The target is a peptidoglycan binding domain-containing protein from Sphingomonadales, possibly one domain of a longer chain. Its binding site is largely helical and mixes aliphatic and aromatic surfaces with charged side chains.

Target sequence: MGPGIATGFLQRSLNALNRNGRDFTEIAVDRQIGGKTLAALQTFLQRRRPDGETILLKAVEALQGARYIKLAEQRPANEAFLYGWLAHRIS

The starting minibinder has 76 residues and meets the site with two helices: QSLREVMIRDAREMIRVLKEARRRLKALGDLDTARQVRRLIRKFRRYWGPKLGAPIEDEDDDDDDDDDDEEEEEEQ

Predicted complex (target, then binder):
């Protein structure tokens, strides 16, 4: 589950935020930080200032959340922790 | 592996990916974008710490600009 999944989330987030291809050519979700992924990240951050950094973070978090929901579906014992995480902090 | 442990590991791996991207942008000479990625890393750590109620990775490392001193030194 190493950096390949994280790279994929980054690539999917960039593609989803790419105003219908206007900011950069959509990239392959190949889970590798190649030149095209780097250029897309570069272009996105340059063109979507100042909020782009925060929006990209939120998109990545949404993908991580979907992953955690899937894991909770596979292991019901994780449901309480997931609930607390989604409801903010467990407090 | 518990879900909390998976979440912490995922956050740490995203930071590693972003740090690699930052290094490559610096190597290409795009220091402005590299700085933007550095801020993204900081925001990512800030966002995740409170949500998990746990240190994400090396929050004790004090990784603002101090972690970059070794690369700036390039004592060679």
């Amino acid at each position: 589950m190493g950096p390949g999944i994280a790279t994929g989330f980054l690539q999917r987030s960039l593609n989803a935020l790419n105003r219908n291809g206007r900011d950069f050519t959509e990239i392959a979700v190949d889970r590798q930080i190649g030149g095209k992924t780097l250029a897309a990240l570069q272009t996105f951050l340059q063109r979507r200032r100042p909020d782009g950094e925060t929006i990209l973070l939120k998109a990545v978090e949404a993908l991580q959340g979907a992953r955690y929901i899937k894991l909770a579906e596979q292991r019901p014992a994780n449901e309480a922790f997931l609930y607390g995480w989604l409801a903010h902090r467990i407090s | 592996q518990s879900l909390r442990e998976v979440m912490i590991r995922d956050a740490r791996e995203m930071i590693r990916v972003l740090k690699e991207a930052r290094r490559r942008l610096k190597a290409l000479g795009d220091l402005d974008t590299a700085r933007q990625v550095r801020r993204l890393i900081r925001k990512f750590r800030r966002y995740w710490g409170p949500k998990l109620g746990a240190p994400i990775e090396d929050e004790d490392d004090d990784d603002d600009d101090d972690d970059d001193d070794e690369e700036e030194e390039e004592e060679q």

Every structure and every effect on binding described here comes from computation rather than experiment. Mutations are always in the binder, and each design is built on, and compared with, the running best.

## Design 1: L3I/D10E

L3I/D10E is predicted to be tolerated, and the start remains the running best. Binder L3, in the first helix, lies against target Y68, L71, N78, F81 and L82; isoleucine gives up Y68 and L82 but reaches A72. Binder E10 keeps the salt bridge to target R67 while losing Y68. Both mutations conserve side-chain chemistry, which may explain the even outcome.

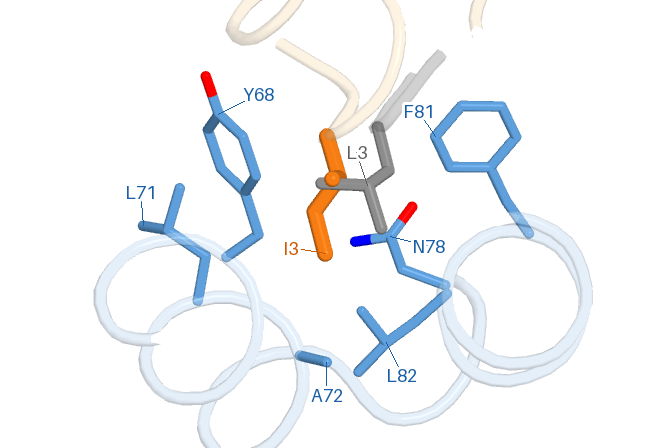
L3I among target Y68, L71, A72, N78, F81 and L82, with the old side chain gray, the new one orange and target residues blue. Throughout, dashed lines are the polar contacts of just the one model drawn; only those that persist from model to model count as bonds in the text.

## Design 2: R4T/K51M

R4T/K51M is predicted to be neutral and is not retained. The short threonine nearly loses contact with target F81. At the end of the second helix, methionine settles against target W85 and H88, which lysine only grazed, so loss and gain may cancel.

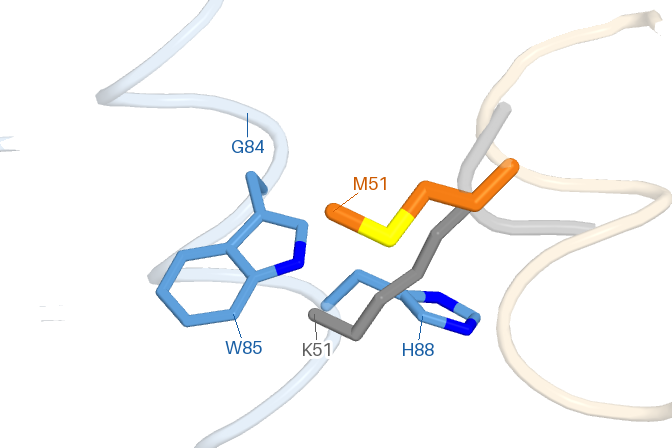
K51M near target G84, W85 and H88, with the old binder overlaid on the new pose.

## Design 3: D10E/R39H

For D10E/R39H the prediction is again little change, and the running best stands. This time binder E10 preserves both the salt bridge to target R67 and the hydrogen bond to Y68. Histidine gives up the salt bridge from binder R39 to target E53, suggesting that this pair is dispensable.

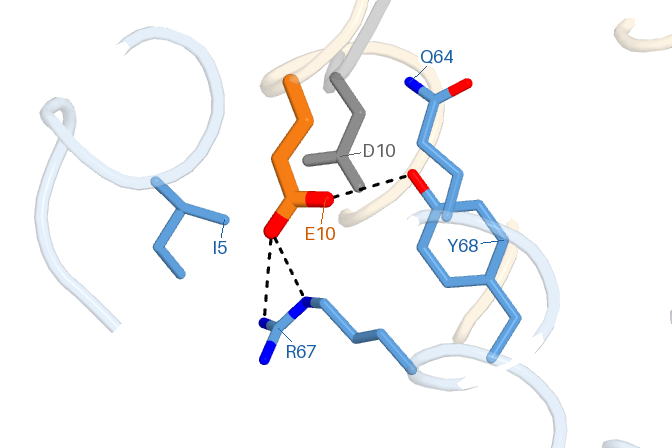
D10E with target I5, Q64, R67 and Y68.

## Design 4: L25F/P50R/D60E

L25F/P50R/D60E is predicted to be advantageous and becomes the running best. Near the end of the first helix, phenylalanine keeps leucine's contacts with target L38 and Q42 and extends to L41, although binder D30 and T33 lose hydrogen bonds. Positions 50 and 60 make no lasting target contact. Fuller nonpolar coverage is a plausible cause, but replacing a helical proline could also contribute.

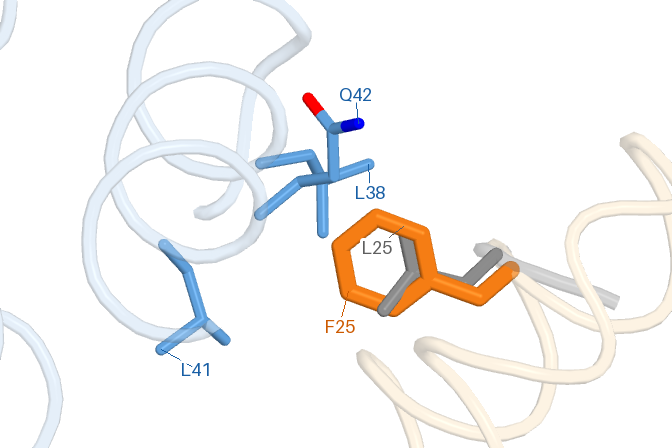
L25F with target L38, L41 and Q42.

## Design 5: R4M/M7E/E73K

R4M/M7E/E73K is predicted to be tolerated, without displacing the running best. Binder M7 rests on target Y68, F81 and W85; glutamate trades the first two for a hydrogen bond to W85 and a salt bridge to R89. Binder M4 leaves target F81, and loop position 73 stays out of contact. The polar gains may offset the lost packing.

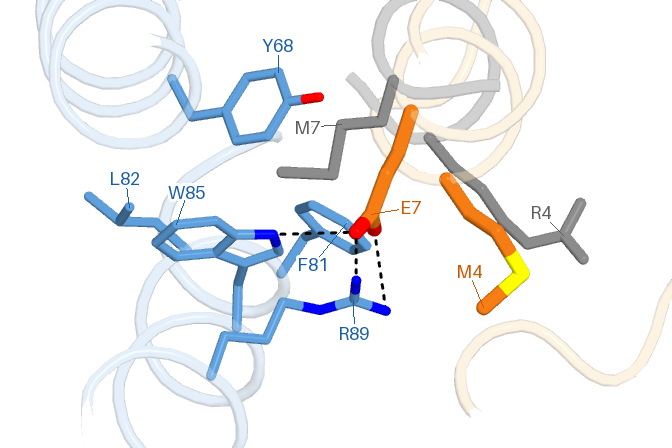
M7E and R4M with target Y68, F81, L82, W85 and R89.

## Design 6: R4I/L40F/F44H

The prediction for R4I/L40F/F44H is damaging, so it is dropped. Binder I4 still meets target F81, and F40 adds target L56 and L57. However, H44 loses the contact phenylalanine made with target V60, and binder Y47 loses its hydrogen bond to target E61. A polar ring may suit this aliphatic patch poorly, though crowding by F40 is also possible.

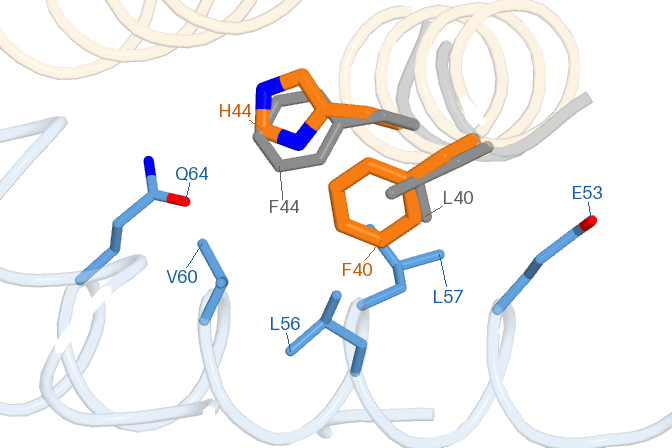
L40F and F44H with target E53, L56, L57, V60 and Q64.

## Design 7: A21M/F44M

A21M/F44M is predicted to make little difference and is left behind. Where alanine scarcely reached the target, binder M21 contacts L10, I33, T37, L38 and L41. Meanwhile binder M44 loses target V60, and binder W48 exchanges target Y68 and W85 for L57. Packing seems to be redistributed without net gain.

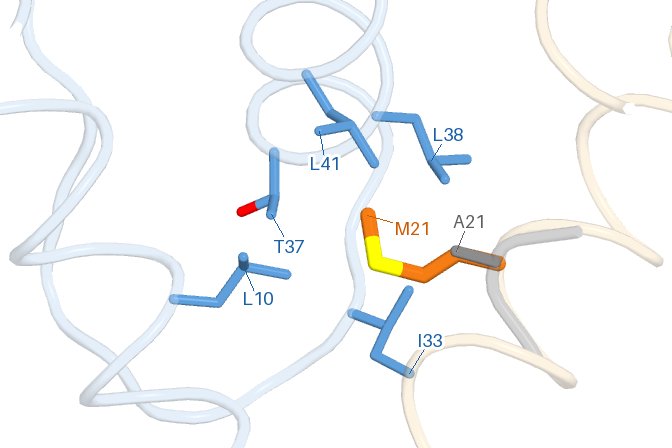
A21M with target L10, I33, T37, L38 and L41.

## Design 8: M7Q/E13N

M7Q/E13N is predicted to be advantageous, giving a new running best. Glutamine retains methionine's packing on target Y68 and W85, and its amide hydrogen-bonds to the backbone of F81. Binder N13 adds target P3 to the existing G2 contact, while binder L40 and F44 both gain target L56. The backbone bond may help, but the two mutations cannot be separated.

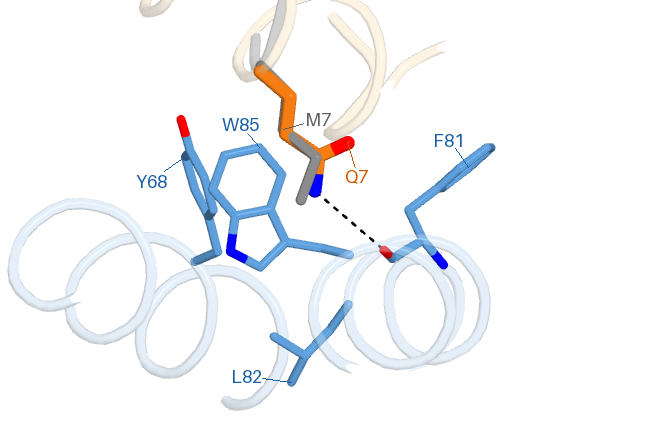
M7Q with target Y68, F81, L82 and W85.

## Design 9: L3M/N13R

L3M/N13R is predicted to be damaging and is discarded. Binder M3 loses target L71 and L82, along with the backbone hydrogen bond to N78 that L3 makes in the running best. Binder R13 leaves target G2 and P3 and only brushes A6. Both longer side chains appear to fit less closely.

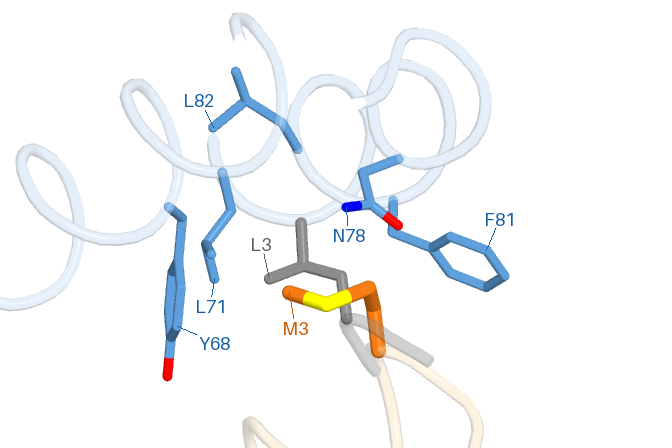
L3M with target Y68, L71, N78, F81 and L82.

## Design 10: M14I/D30Y/Q36M

With M14I/D30Y/Q36M the predicted effect is damaging, and the running best holds. Binder I14 keeps target A6 and V60, and Y30, in the connecting loop, gains packing on target Q42. Binder M36 still meets target L45 but cannot donate glutamine's hydrogen bond to its backbone. That loss may matter, although the contacts explain the result only in part.

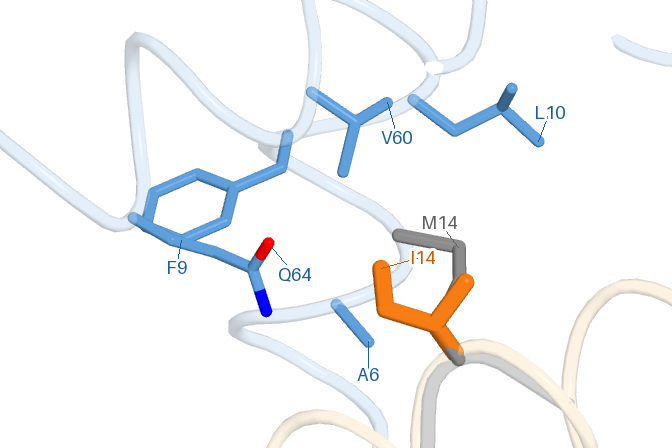
M14I with target A6, F9, L10, V60 and Q64.

## Design 11: L3H/L52M

L3H/L52M is set aside, as it is predicted to be damaging. Of leucine's partners, histidine retains only target F81, and binder R4 and D10 also lose packing. Position 52 gives up a marginal contact with target W85. The likelier cause is a polar ring that fits leucine's mostly nonpolar niche poorly.

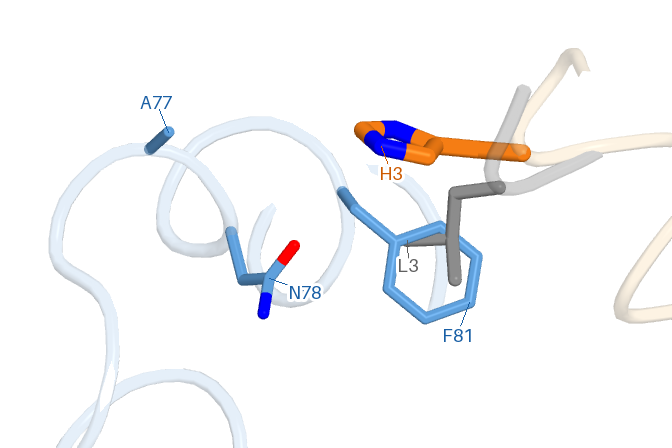
L3H near target A77, N78 and F81, with the old binder overlaid on the new pose.

## Design 12: D10N/R39Q/K51G

D10N/R39Q/K51G is predicted to be damaging and is not kept. Uncharged asparagine loses the salt bridge to target R67 and the hydrogen bond to Y68. In the running best, binder K51 pairs with target E61 and hydrogen-bonds to the backbone of W85 and H88; glycine removes all of this. Position 39 remains peripheral, so the other mutations are the likelier causes.

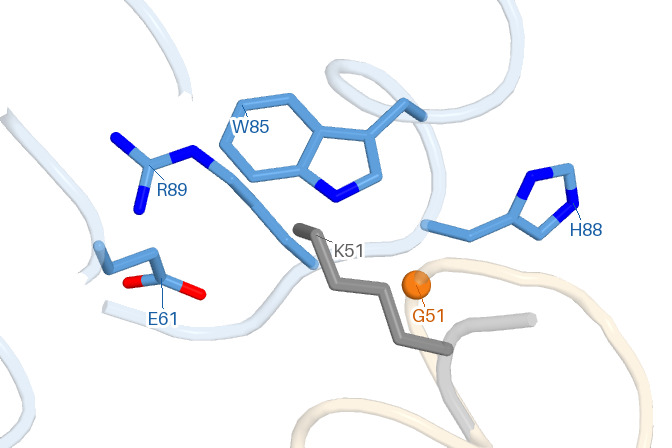
K51G with target E61, W85, H88 and R89.

## Design 13: R4Q/V37A

R4Q/V37A is predicted to be tolerated, leaving the running best unchanged. Glutamine lies on target F81 as arginine did, suggesting that charge is unnecessary there. Binder V37 only skims target L41 and L45, so alanine has little contact to lose.

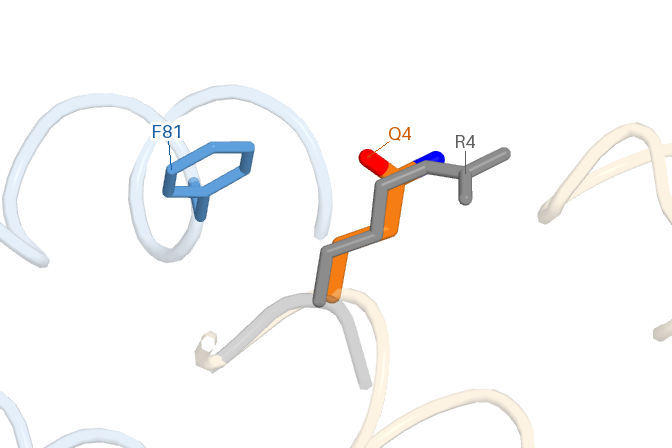
R4Q with target F81.

## Design 14: L3Y/R24I

The predicted effect of L3Y/R24I is damaging, and neither mutation is kept. Tyrosine, like histidine, contacts only target F81, and binder D10 loses its salt bridge to target R67. Binder I24 keeps target L38 but lacks arginine's hydrogen bond to the I33 backbone. The bulky ring may displace the first helix, though either mutation could be responsible.

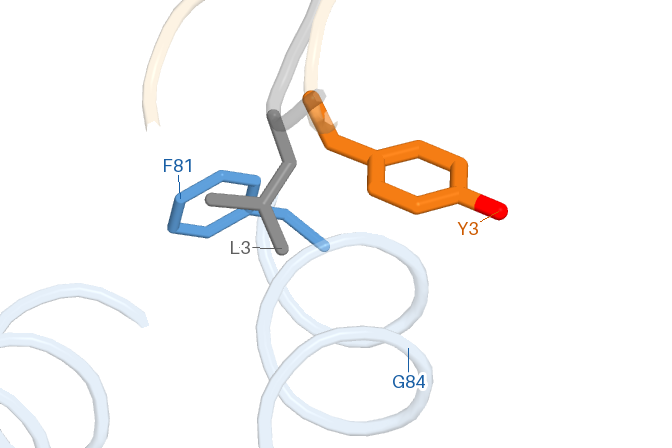
L3Y near target F81 and G84, with the old binder overlaid on the new pose.

## Design 15: Q7V/D10M/L18I

Q7V/D10M/L18I is predicted to be damaging, so the running best stays. Valine packs on target Y68, F81 and W85 but forfeits glutamine's backbone hydrogen bond. Binder M10 spreads over target I5, A6, F9, Q64 and Y68 while losing the R67 salt bridge, and position 18 loses a faint contact. Added nonpolar packing apparently fails to replace the polar links.

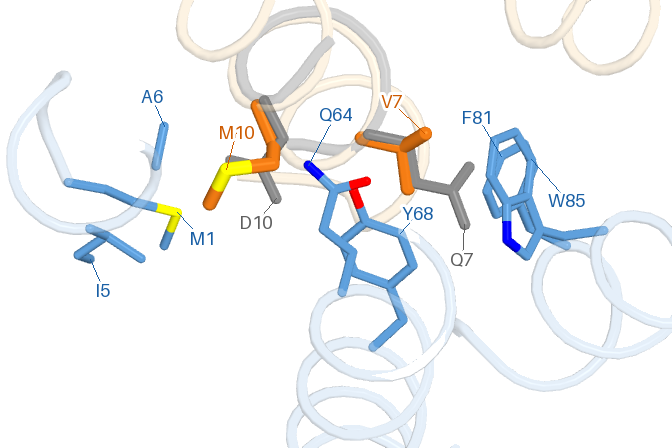
D10M and Q7V with target M1, I5, A6, Q64, Y68, F81 and W85.

## Design 16: Y47H/E75D

Y47H/E75D is predicted to be advantageous and is carried forward. Histidine keeps tyrosine's packing on target L57, E61 and I90 and its hydrogen bond to E61, but loses the bond to the I90 backbone. Binder W48 gains a hydrogen bond to target E61, while position 75 has no stable target contact. The smaller ring may let neighbors settle around that carboxylate.

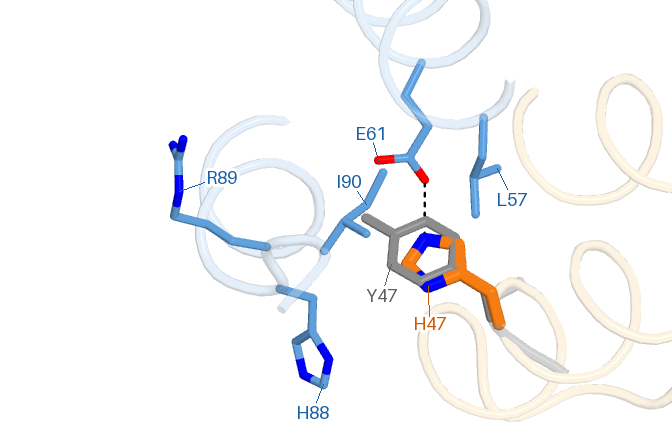
Y47H with target L57, E61, H88, R89 and I90.

## What the predictions favor

The overall best design carries M7Q/E13N/L25F/Y47H/P50R/D60E/E75D. It is predicted to be far better than the start, with a confidently modelled interface: QSLREVQIRDARNMIRVLKEARRRFKALGDLDTARQVRRLIRKFRRHWGRKLGAPIEDEEDDDDDDDDDEEEEEDQ

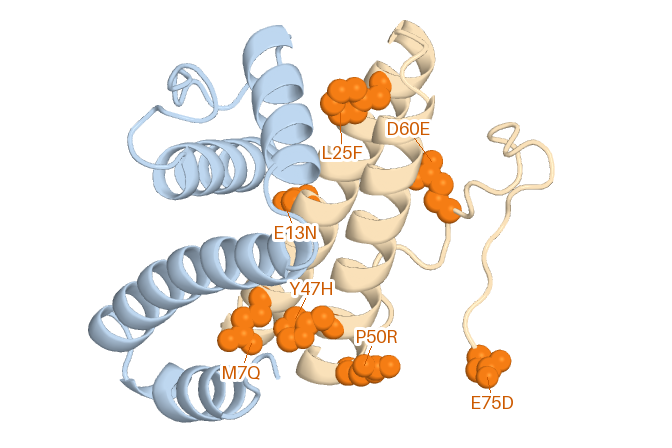
The final complex, with the target pale blue, the binder pale orange and side chains that differ from the start as orange spheres.

Along the first helix, the predictions favor leucine or isoleucine at binder position 3, against target L71 and F81, and an acid at 10, facing target R67. They also favor glutamine at 7 beside target Y68 and W85, a compact asparagine at 13 near target P3, and phenylalanine at 25 over target L38. Binder R24 and Q36 supply hydrogen bonds that appear worth preserving.

Along the second helix, they favor nonpolar side chains at binder positions 40 and 44, over target L56 and L57, and hydrogen-bond donors around target E61, provided by binder H47, W48 and K51. Binder positions 4 and 39 appear more permissive.

Because mutations come in groups, the cautions are inferences: avoid rings or methionine at binder position 3, an uncharged residue at 10, histidine at 44 and glycine at 51. Extra packing alone does not reliably improve predicted binding, especially when it costs a salt bridge or a hydrogen bond to the target's backbone.